# Designing an antibody Fv against a mycobacterial DUF222 protein

The target is a DUF222 domain-containing protein from Mycobacterium marseillense, possibly a single domain of it: MSTTAQKPEPIGVDDDLGQLDEQVAALKALARLDDVPEGRAYDFGIRWGAALAGRFRRLVHYSCLGVLGEADGRRFQSLCDDLRSVSELIERFDLARPRFTDTPSHPTLR

The starting binder is an antibody Fv, with residues numbered sequentially along each chain: VH: EVQLQESGPSLVKPSQTLSLTCSVTGDFVNRRRSSWIRKFPGNKLEYMGYIGIDGDTYYHPSLKSRISITRDTSKNQYYLQLNSVTTEDTATYYCARHRKGYWGQGTSVTVSS VL: DIVLTQSPATLSVTPGDSVSLSCRASQSVGRLLHWYQQKSHESPRLLIKYASESVSGIPSRFSGSGSGTDFTLSINSVETEDFGMYFCQQSQQEIYTFGGGTKLEIK

Here is the predicted structure of the unmutated complex.
Amino acid sequence: MSTTAQKPEPIGVDDDLGQLDEQVAALKALARLDDVPEGRAYDFGIRWGAALAGRFRRLVHYSCLGVLGEADGRRFQSLCDDLRSVSELIERFDLARPRFTDTPSHPTLR
Amino acid sequence: EVQLQESGPSLVKPSQTLSLTCSVTGDFVNRRRSSWIRKFPGNKLEYMGYIGIDGDTYYHPSLKSRISITRDTSKNQYYLQLNSVTTEDTATYYCARHRKGYWGQGTSVTVSS
Amino acid sequence: DIVLTQSPATLSVTPGDSVSLSCRASQSVGRLLHWYQQKSHESPRLLIKYASESVSGIPSRFSGSGSGTDFTLSINSVETEDFGMYFCQQSQQEIYTFGGGTKLEIK
């Protein structure tokens, strides 16, 4: 069996995990308000989407490649559980949905 | 006040592509998820798909090979393209932000020779 | 794919009756289940969101209950304007689905 795929060296994992934890906490805080101004909800949605497209997507990729250390892997799974726990809020605010599996952006040609 | 309005042909021939436009006024098209929903004869609804605020698209599995939902933020519009239509695609097509209570009036599309 | 099964397919009632419409999901959708009404010649209208939350402008005779896989839309004292189609819709998965609908008609 020949596997020649290059595995990316994990970088910025601690910062990515921390920033995503803060985004989940901010979502919960936003949801506690009786009235959320549309501009504030929109601005949050943009930050949320950017964090998922960059930081979370990168972490999912590292997890799929098996390059996260044991401690980072546990923090990542805890983050995934937190993201699942806020599914109703994600729908309420029309937020970008987290993708928990690595989906290739570019097909690998044979 | 947010308003959605469908536009496009009312008659399309089998094997052609159905193209519909939804014009949004009163809000930005990319501020919320933007959906296409259709109603068949016999009063069955199908959620065809949506485009999210991040531009990602989510399509009904039965349509995935034939459907495209896109948007143009400069025109404040989003679009449905459904390829290779058959008479089974005859329906009333709605653009919607359905959980916000905003629906277009619907546009009737007949697929016929 | 989450299949939503609505029953009964048709419900014939006299105005003033109280009725319940059922929606059963093929797998848990939590509380991410919504109810819509569509009268003849109108676009669908959201009645109940997130299983049981009221919607502004909807008469209080409409209420929803349930979670997981079994959901109910209740109409207390049906009025003549309530006749039409009723659909449930789930938003748990990336791809939303509708139930097959219940037709509420005058007896």
């Amino acid at each position: 069996m020949s596997t020649t795929a290059q595995k990316p060296e994990p970088i910025g994992v601690d910062d990515d995990l921390g920033q995503l934890d803060e985004q989940v906490a901010a979502l919960k805080a936003l949801a506690r308000l009786d009235d959320v101004p549309e501009g504030r909800a929109y601005d949050f949605g943009i930050r949320w989407g950017a964090a998922l497209a960059g930081r979370f997507r990168r972490l999912v990729h590292y997890s799929c490649l098996g390059v996260l250390g044991e401690a980072d892997g546990r923090r990542f799974q805890s983050l995934c559980d937190d993201l699942r726990s806020v599914s109703e809020l994600i729908e309420r605010f029309d937020l970008a949905r987290p993708r928990f599996t690595d989906t290739p952006s570019h097909p690998t040609l044979r | 006040e947010v308003q959605l309005q469908e536009s496009g042909p009312s008659l399309v021939k089998p094997s052609q592509t159905l193209s519909l436009t939804c014009s949004v006024t009163g809000d930005f098209v990319n501020r919320r998820r933007s959906s296409w929903i259709r109603k068949f004869p016999g009063n069955k609804l199908e959620y065809m798909g949506y485009i999210g605020i991040d531009g990602d698209t989510y399509y009904h599995p039965s349509l995935k090979s034939r459907i495209s939902i896109t948007r143009d933020t400069s025109k404040n519009q989003y679009y449905l393209q459904l390829n290779s239509v058959t008479t089974e695609d005859t329906a009333t097509y709605y653009c919607a932000r359905h959980r916000k209570g905003y629906w277009g009036q619907g546009t009737s599309v007949t697929v016929s020779s | 794919d989450i299949v939503l099964t609505q029953s009964p397919a048709t419900l014939s009632v006299t105005p003033g009756d109280s009725v319940s419409l059922s929606c059963r999901a093929s797998q848990s959708v939590g509380r991410l289940l919504h109810w819509y009404q569509q009268k003849s010649h109108e676009s669908p209208r959201l009645l109940i969101k997130y299983a049981s939350e009221s919607v502004s402008g909807i008469p209080s005779r409409f209420s929803g209950s349930g979670s997981g896989t079994d959901f109910t839309l209740s109409i207390n004292s049906v009025e003549t304007e309530d006749f039409g189609m009723y659909f449930c819709q789930q938003s748990q998965q990336e791809i939303y689905t509708f139930g097959g609908g219940t037709k509420l008609e005058i007896k």

Every structure and binding effect described here is computed, and none has been measured in a laboratory.

## Aromatic and greasy positions in CDR-H2, CDR-L1 and CDR-L2

The first candidate carries VH Y50E, in CDR-H2. With this mutation in place, binding is predicted to fall, so the parent sequence stays as it was. The model does not settle on how either version sits against the target, so no contact can be blamed. What is certain is the chemical change: a large aromatic ring gives way to a smaller, negatively charged chain. Losing the ring may be the cost.

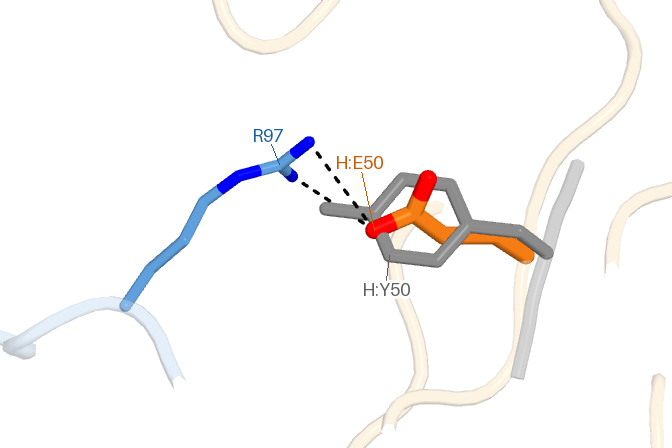
VH Y50E in close-up, with the old side chain in gray, the new one in orange and target residue R97 in blue. The close-ups each come from a single predicted structure, whose polar contacts are dashed; only those that persist from model to model count as bonds in the text.

The next candidate moves to the light chain with VL L32N, in CDR-L1. If L32N is applied to the binder, binding is expected to go down, and the parent sequence is kept. Again the placement is too uncertain to list contacts before or after. Asparagine is polar where leucine is greasy, so a plausible inference is that this spot prefers a hydrophobic side chain.

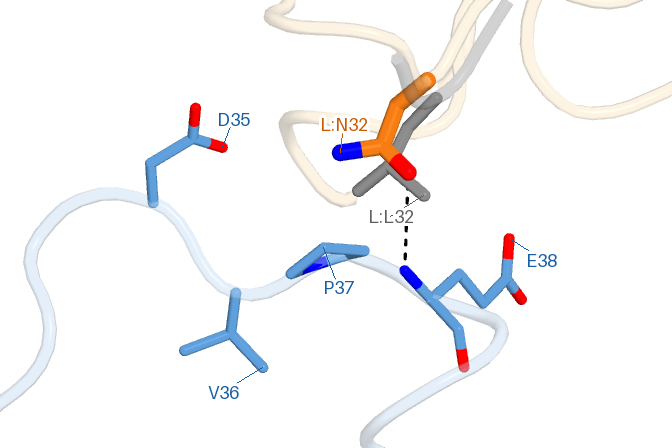
VL L32N, with the old binder laid onto the new pose and target residues D35, V36, P37 and E38 drawn.

VH Y50L returns to CDR-H2, this time with a side chain that is hydrophobic and uncharged. The mutation is predicted to disfavor binding to the target, and the parent sequence remains in place. The modelled contacts are still unreliable. Leucine keeps the greasiness but not the aromatic ring, and neither does glutamate, so the ring itself looks like the feature being missed.

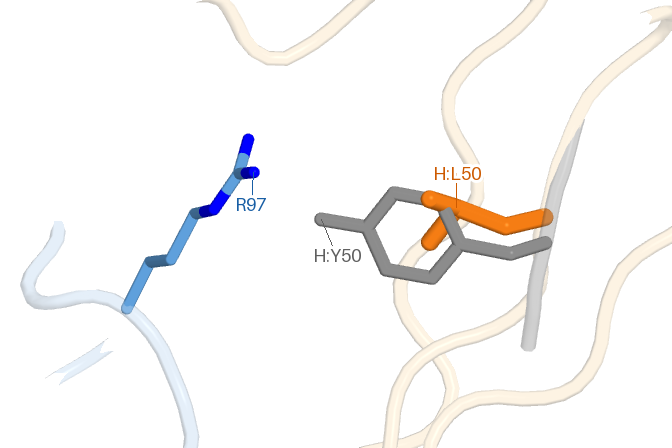
VH Y50L in close-up, with target residue R97 drawn.

VL L32A asks a similar question in CDR-L1, keeping the side chain nonpolar but trimming it. For this variant the predicted result is a loss relative to the parent sequence, which carries on unchanged. With no dependable contacts to consult, size is the simplest explanation: alanine is too small to cover the surface that leucine can. Together with L32N, this suggests position 32 wants bulk as well as greasiness.

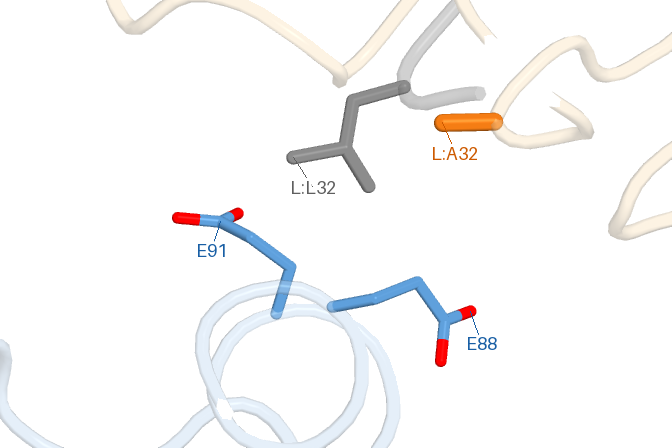
VL L32A in close-up, with target residues E88 and E91 drawn.

VL Y50R sits in CDR-L2 and swaps a tyrosine for a long, positively charged arginine. Compared on predicted binding, the advantage lies with the parent sequence, which is retained. The pose is unresolved on both sides of the change, so the reason stays tentative. Arginine offers charge and reach but neither the aromatic ring nor the hydroxyl of tyrosine, and one or both may matter here.

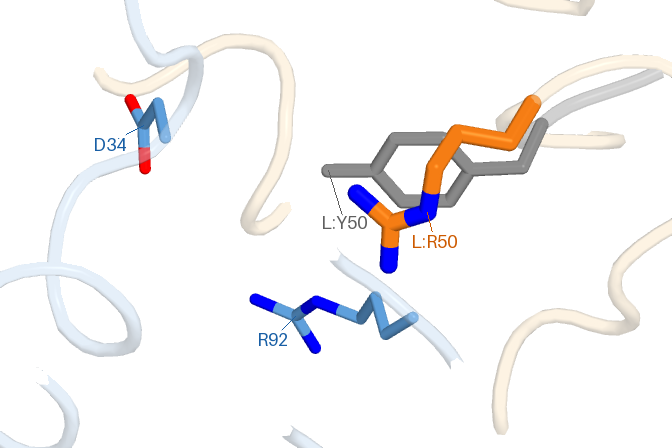
VL Y50R, with the old binder laid onto the new pose and target residues D34 and R92 drawn.

VH Y58L lies at the far end of CDR-H2. With it in place, binding is predicted to fall, and the parent sequence is not replaced. No trustworthy contact is available for either side chain. Leucine removes the hydroxyl and leaves nothing polar behind, which may be a poor match if the neighboring target surface is charged.

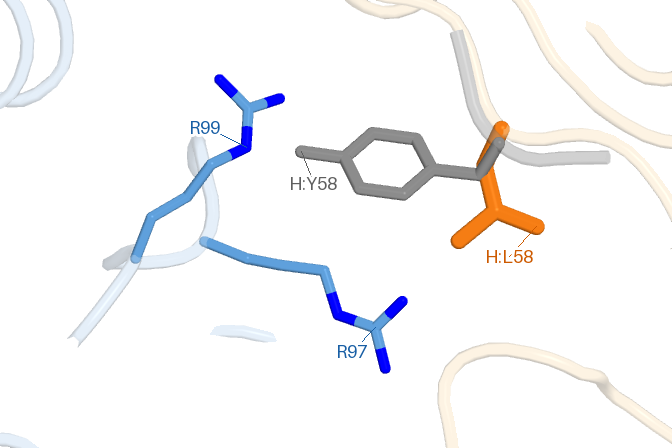
VH Y58L in close-up, with target residues R97 and R99 drawn.

## CDR-H3 and the arginine-rich loop of the target

VH R99T changes the middle of CDR-H3, replacing a long, positively charged arginine with a short, neutral threonine. If it is applied to the binder, binding is expected to go up, and this candidate becomes the parent sequence. The arginine had no reliably modelled contact, and the threonine makes no steady one with the target either. The gain therefore doesn't come from a new bond at this position. Removing a bulky charge may simply let the surrounding loops settle.

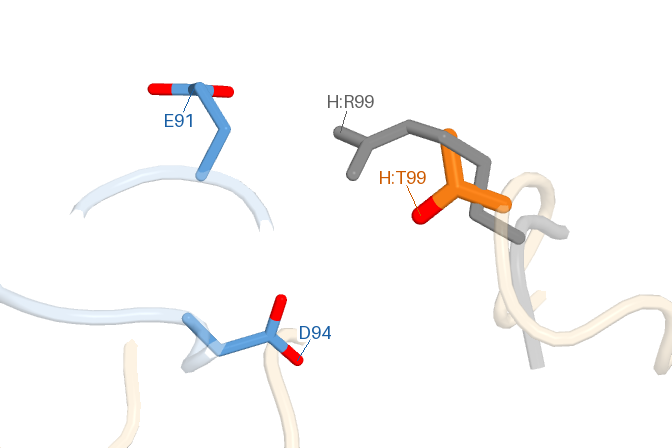
VH R99T in close-up, with target residues E91 and D94 drawn.

VH Y58E comes back to the end of CDR-H2, now with a negative charge. The mutation is predicted to favor binding to the target, and it is carried forward. In the parent sequence, Y58 only brushes the target's R97 and R99. E58 forms a salt bridge with R99, a natural pairing of opposite charges that probably helps. Nearby, VH Y50 now rests against R97, and the backbones of VL Q93 and E94 hydrogen-bond to that same arginine. In exchange, VH R31 gives up a hydrogen bond to the backbone of E38, and VL L32 no longer lies against E91.

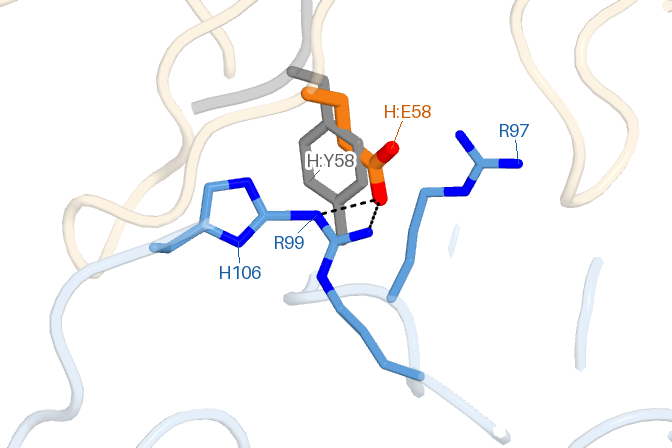
VH Y58E in close-up, with target residues R97, R99 and H106 drawn.

VL Y50F removes just one hydroxyl group from the CDR-L2 tyrosine. The predicted result is a large loss relative to the parent sequence, which stands. In the parent, Y50 lies against the target's E88 and R92. In the variant the whole pose shifts, and F50 lands on D35, V36 and P37 instead. VH N30 loses its hydrogen bond to Y42, VH Y50 leaves R97 and VH D56 leaves A96. Without its hydroxyl the ring is greasier, which may draw it toward V36 and P37.

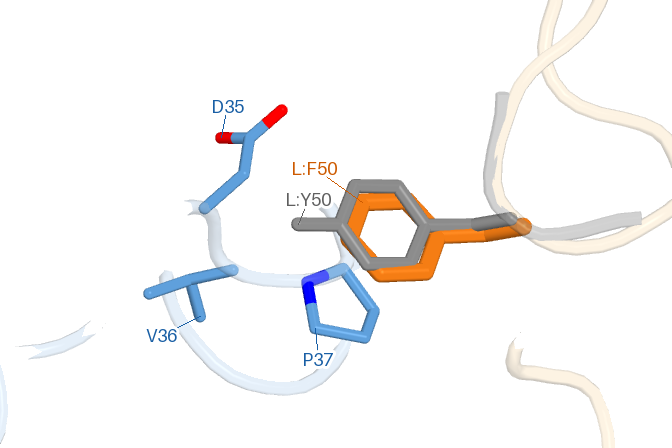
VL Y50F, with the old binder laid onto the new pose and target residues D35, V36 and P37 drawn.

## CDR-H1 and CDR-H2 against the helices

VH R32H is a CDR-H1 mutation. Set against the parent sequence on predicted binding, the advantage is strongly with the parent, which is kept. There, R32 forms a salt bridge with the target's E38 and also rests against D94. With histidine, the model loses a dependable placement altogether. Histidine is shorter and mostly uncharged at neutral pH, so it is probably a weak partner for an acidic residue.

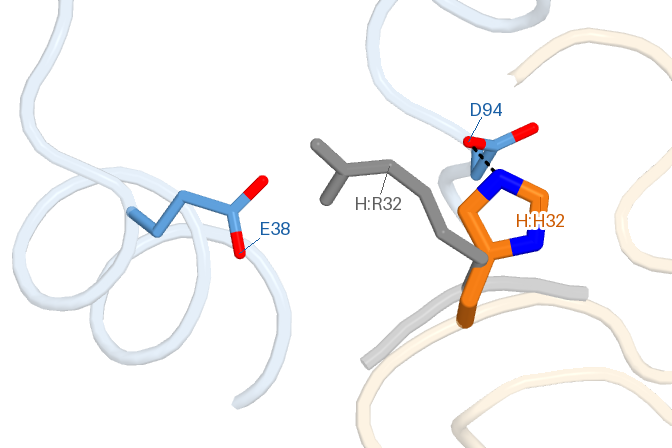
VH R32H in close-up, with target residues E38 and D94 drawn.

VH D54N, in CDR-H2, exchanges a negative charge for a neutral amide of nearly the same size. With it in place, binding is predicted to rise, and N54 joins the parent sequence. D54 made only glancing contact with I46, G49, A50, A96 and L109. N54's side chain hydrogen-bonds to the backbone of I46 and sits against G49, while VH R31 now reaches Y42 and VH I53 reaches I46. An uncharged polar group probably suits this largely nonpolar stretch better than a bare charge.

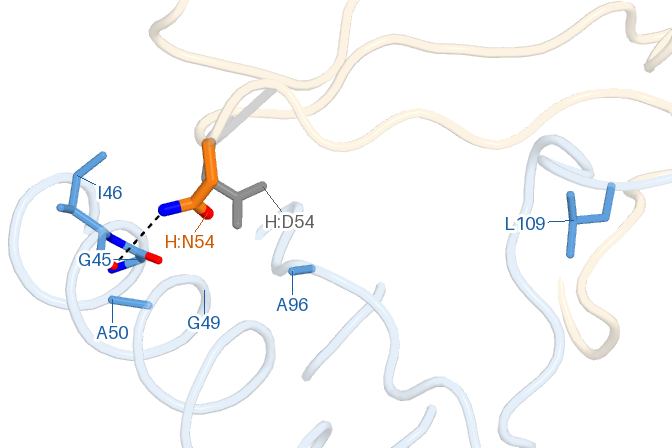
VH D54N in close-up, with target residues G45, I46, G49, A50, A96 and L109 drawn.

## CDR-H3 and its neighbors around E91 and D94

VH T99R restores the original arginine in CDR-H3, now in a changed background. If it is applied, binding is expected to go down, and T99 stays. This happens even though R99 gains salt bridges with the target's E91 and D94, and VL Y50 and S91 both gain hydrogen bonds to E91. The losses are VH R33's salt bridge with E91 and the contacts of VH R32 and I53 with D94. The new arginine may be competing for acidic residues that the binder already uses.

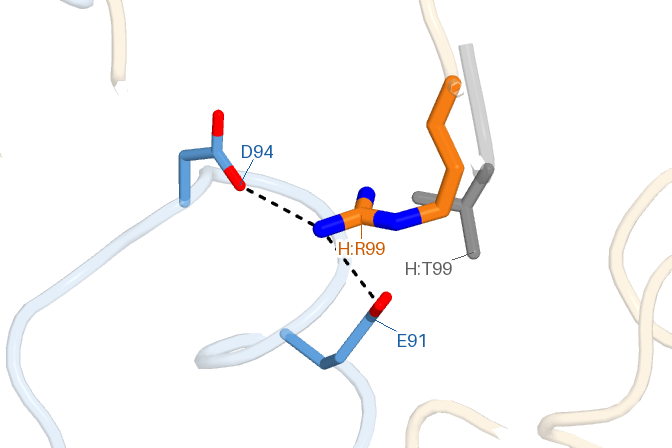
VH T99R in close-up, with target residues E91 and D94 drawn.

VH N30T, in CDR-H1, is predicted to have a neutral influence on binding to the target, and the parent sequence is left alone. N30 hydrogen-bonds to the target's Y42, while T30 has only a faint contact with it. Since losing the bond costs nothing noticeable in the prediction, it probably contributes little on its own.

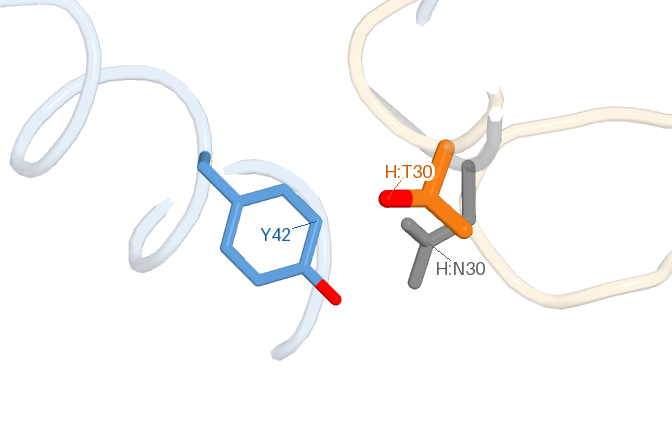
VH N30T in close-up, with target residue Y42 drawn.

VH K100Y replaces a CDR-H3 lysine with tyrosine. Its predicted binding is on par with the parent sequence, which is therefore not updated. K100 hydrogen-bonds to the backbone of R92 and forms a salt bridge with D94. Y100 gives up the charge but hydrogen-bonds to D94 and lies against it. The tyrosine's polar and surface contacts may roughly make up for the missing charge pair.

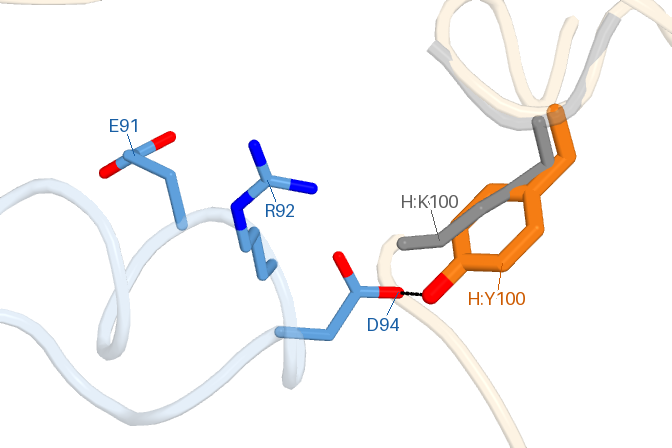
VH K100Y in close-up, with target residues E91, R92 and D94 drawn.

VL S91T adds one methyl group in CDR-L3. Compared on predicted binding, it ties with the parent sequence, and S91 is kept. Both side chains touch E91 and R97 only lightly. Elsewhere, VH N54 gains contact with I46 and VL L32 with S87, while the backbone of VL Q93 loses its hydrogen bond to R97. So small a change in size, with the hydroxyl retained, may just be too mild to matter.

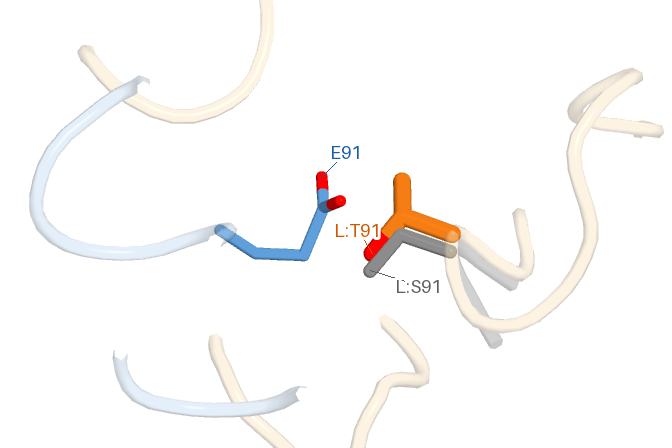
VL S91T in close-up, with target residue E91 drawn.

## Combined changes across both chains

One candidate carries VH R31Y/R32K/E58Y and VL Q93D together. With all four in place, binding is predicted to rise, and the combination becomes the parent sequence. Y31 covers the target's E38 and Y42, as R31 did. K32 keeps the salt bridge with E38 but drops the contact with D94. Y58 loses the salt bridge with R99 and only grazes R97. D93 gives up its backbone hydrogen bond to R97, as does VL E94, while the backbone of VL S91 picks one up. The contacts don't show which mutation brings the gain, and some may even work against it.

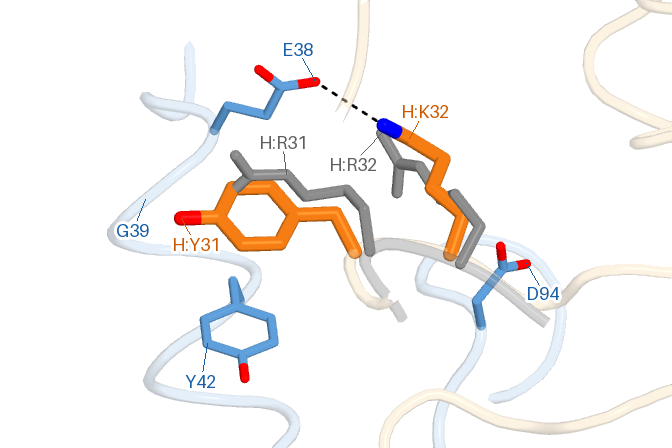
VH R31Y/R32K in close-up, with target residues E38, G39, Y42 and D94 drawn.

Another candidate combines VH Y31L/I53H/N54E with VL E53Y. If these are applied together, binding is expected to drop sharply, and the parent sequence is retained. In the parent, Y31 lies against E38 and Y42, I53 against Y42, I46 and D94, and N54 bonds to the backbone of I46 while touching G49. VL E53 forms a salt bridge with R92. In the variant, none of these positions has a dependable placement. Disturbing so many contacts at once may unseat the binder, but the individual costs can't be separated.

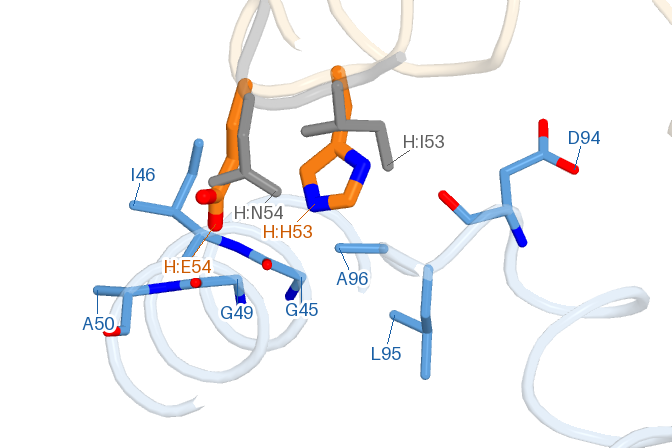
VH I53H/N54E, with the variant laid onto the earlier design's pose and target residues G45, I46, G49, A50, D94, L95 and A96 drawn.

VL Y50L tests a nonpolar, non-aromatic side chain in CDR-L2. It is predicted to disfavor binding to the target, so Y50 remains. Y50 lies against E88 and R92 and hydrogen-bonds to the backbone of R92; L50 keeps only E88. VH R33 gains contact with R97 and VL R31 with E88, but VL E94 loses its salt bridge with R99. Leucine has no polar group to replace the lost hydrogen bond, which probably explains part of the fall.

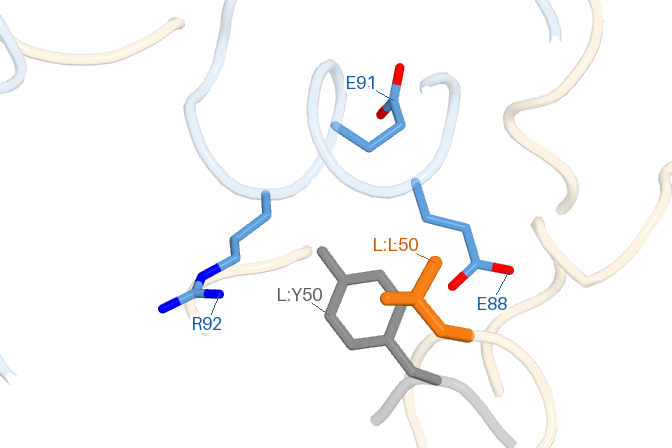
VL Y50L in close-up, with target residues E88, E91 and R92 drawn.

## The best design

The overall best is the candidate that brought in VH R31Y/R32K/E58Y and VL Q93D on top of VH R99T and D54N. Position 58 is thus back to its original tyrosine. Predicted binding is far better than for the starting design, and the modelled interface is now well defined. The full sequence is: VH: EVQLQESGPSLVKPSQTLSLTCSVTGDFVNYKRSSWIRKFPGNKLEYMGYIGINGDTYYHPSLKSRISITRDTSKNQYYLQLNSVTTEDTATYYCARHTKGYWGQGTSVTVSS VL: DIVLTQSPATLSVTPGDSVSLSCRASQSVGRLLHWYQQKSHESPRLLIKYASESVSGIPSRFSGSGSGTDFTLSINSVETEDFGMYFCQQSQDEIYTFGGGTKLEIK

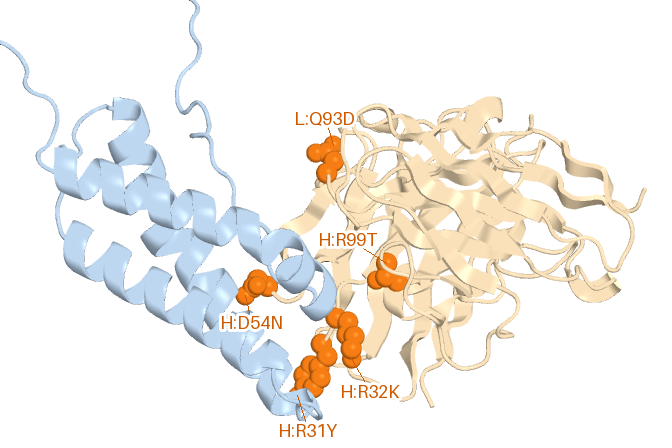
The whole final complex, with the target in pale blue, the binder in pale orange and the side chains that differ from the start as orange spheres.

## What this target wants from a binder

The predictions favor a binder that matches the target's alternating acidic and basic patches while filling the greasy ground between them. In CDR-H1, position 32 should carry a firm positive charge for E38: arginine and lysine both make that bridge, and histidine fares far worse. R33 serves E91 and D94. Position 30 is tolerant.

In CDR-H2, I53 covers Y42 and I46, and N54 offers a neutral polar group to the backbone of I46. Aspartate is weaker at 54, and glutamate appears only in a failing combination. Position 50 favors tyrosine over glutamate or leucine. Position 58 accepts tyrosine or glutamate, depending on the background, but not leucine.

In CDR-H3, a small neutral residue at 99 beats arginine in both backgrounds tried, while position 100 can be lysine or tyrosine.

On the light chain, Y50 is the most demanding position: arginine, phenylalanine and leucine all lose, so both ring and hydroxyl seem to count. L32 should stay large and greasy against E88 and E91. E53 and E94 pair with R92 and R99, and the CDR-L3 backbone holds R97.

The main things to avoid are extra positive charge at VH 99, weakened charge at VH 32 and any trimming of VL Y50. A new salt bridge is no guarantee of a better prediction if it displaces contacts already in use.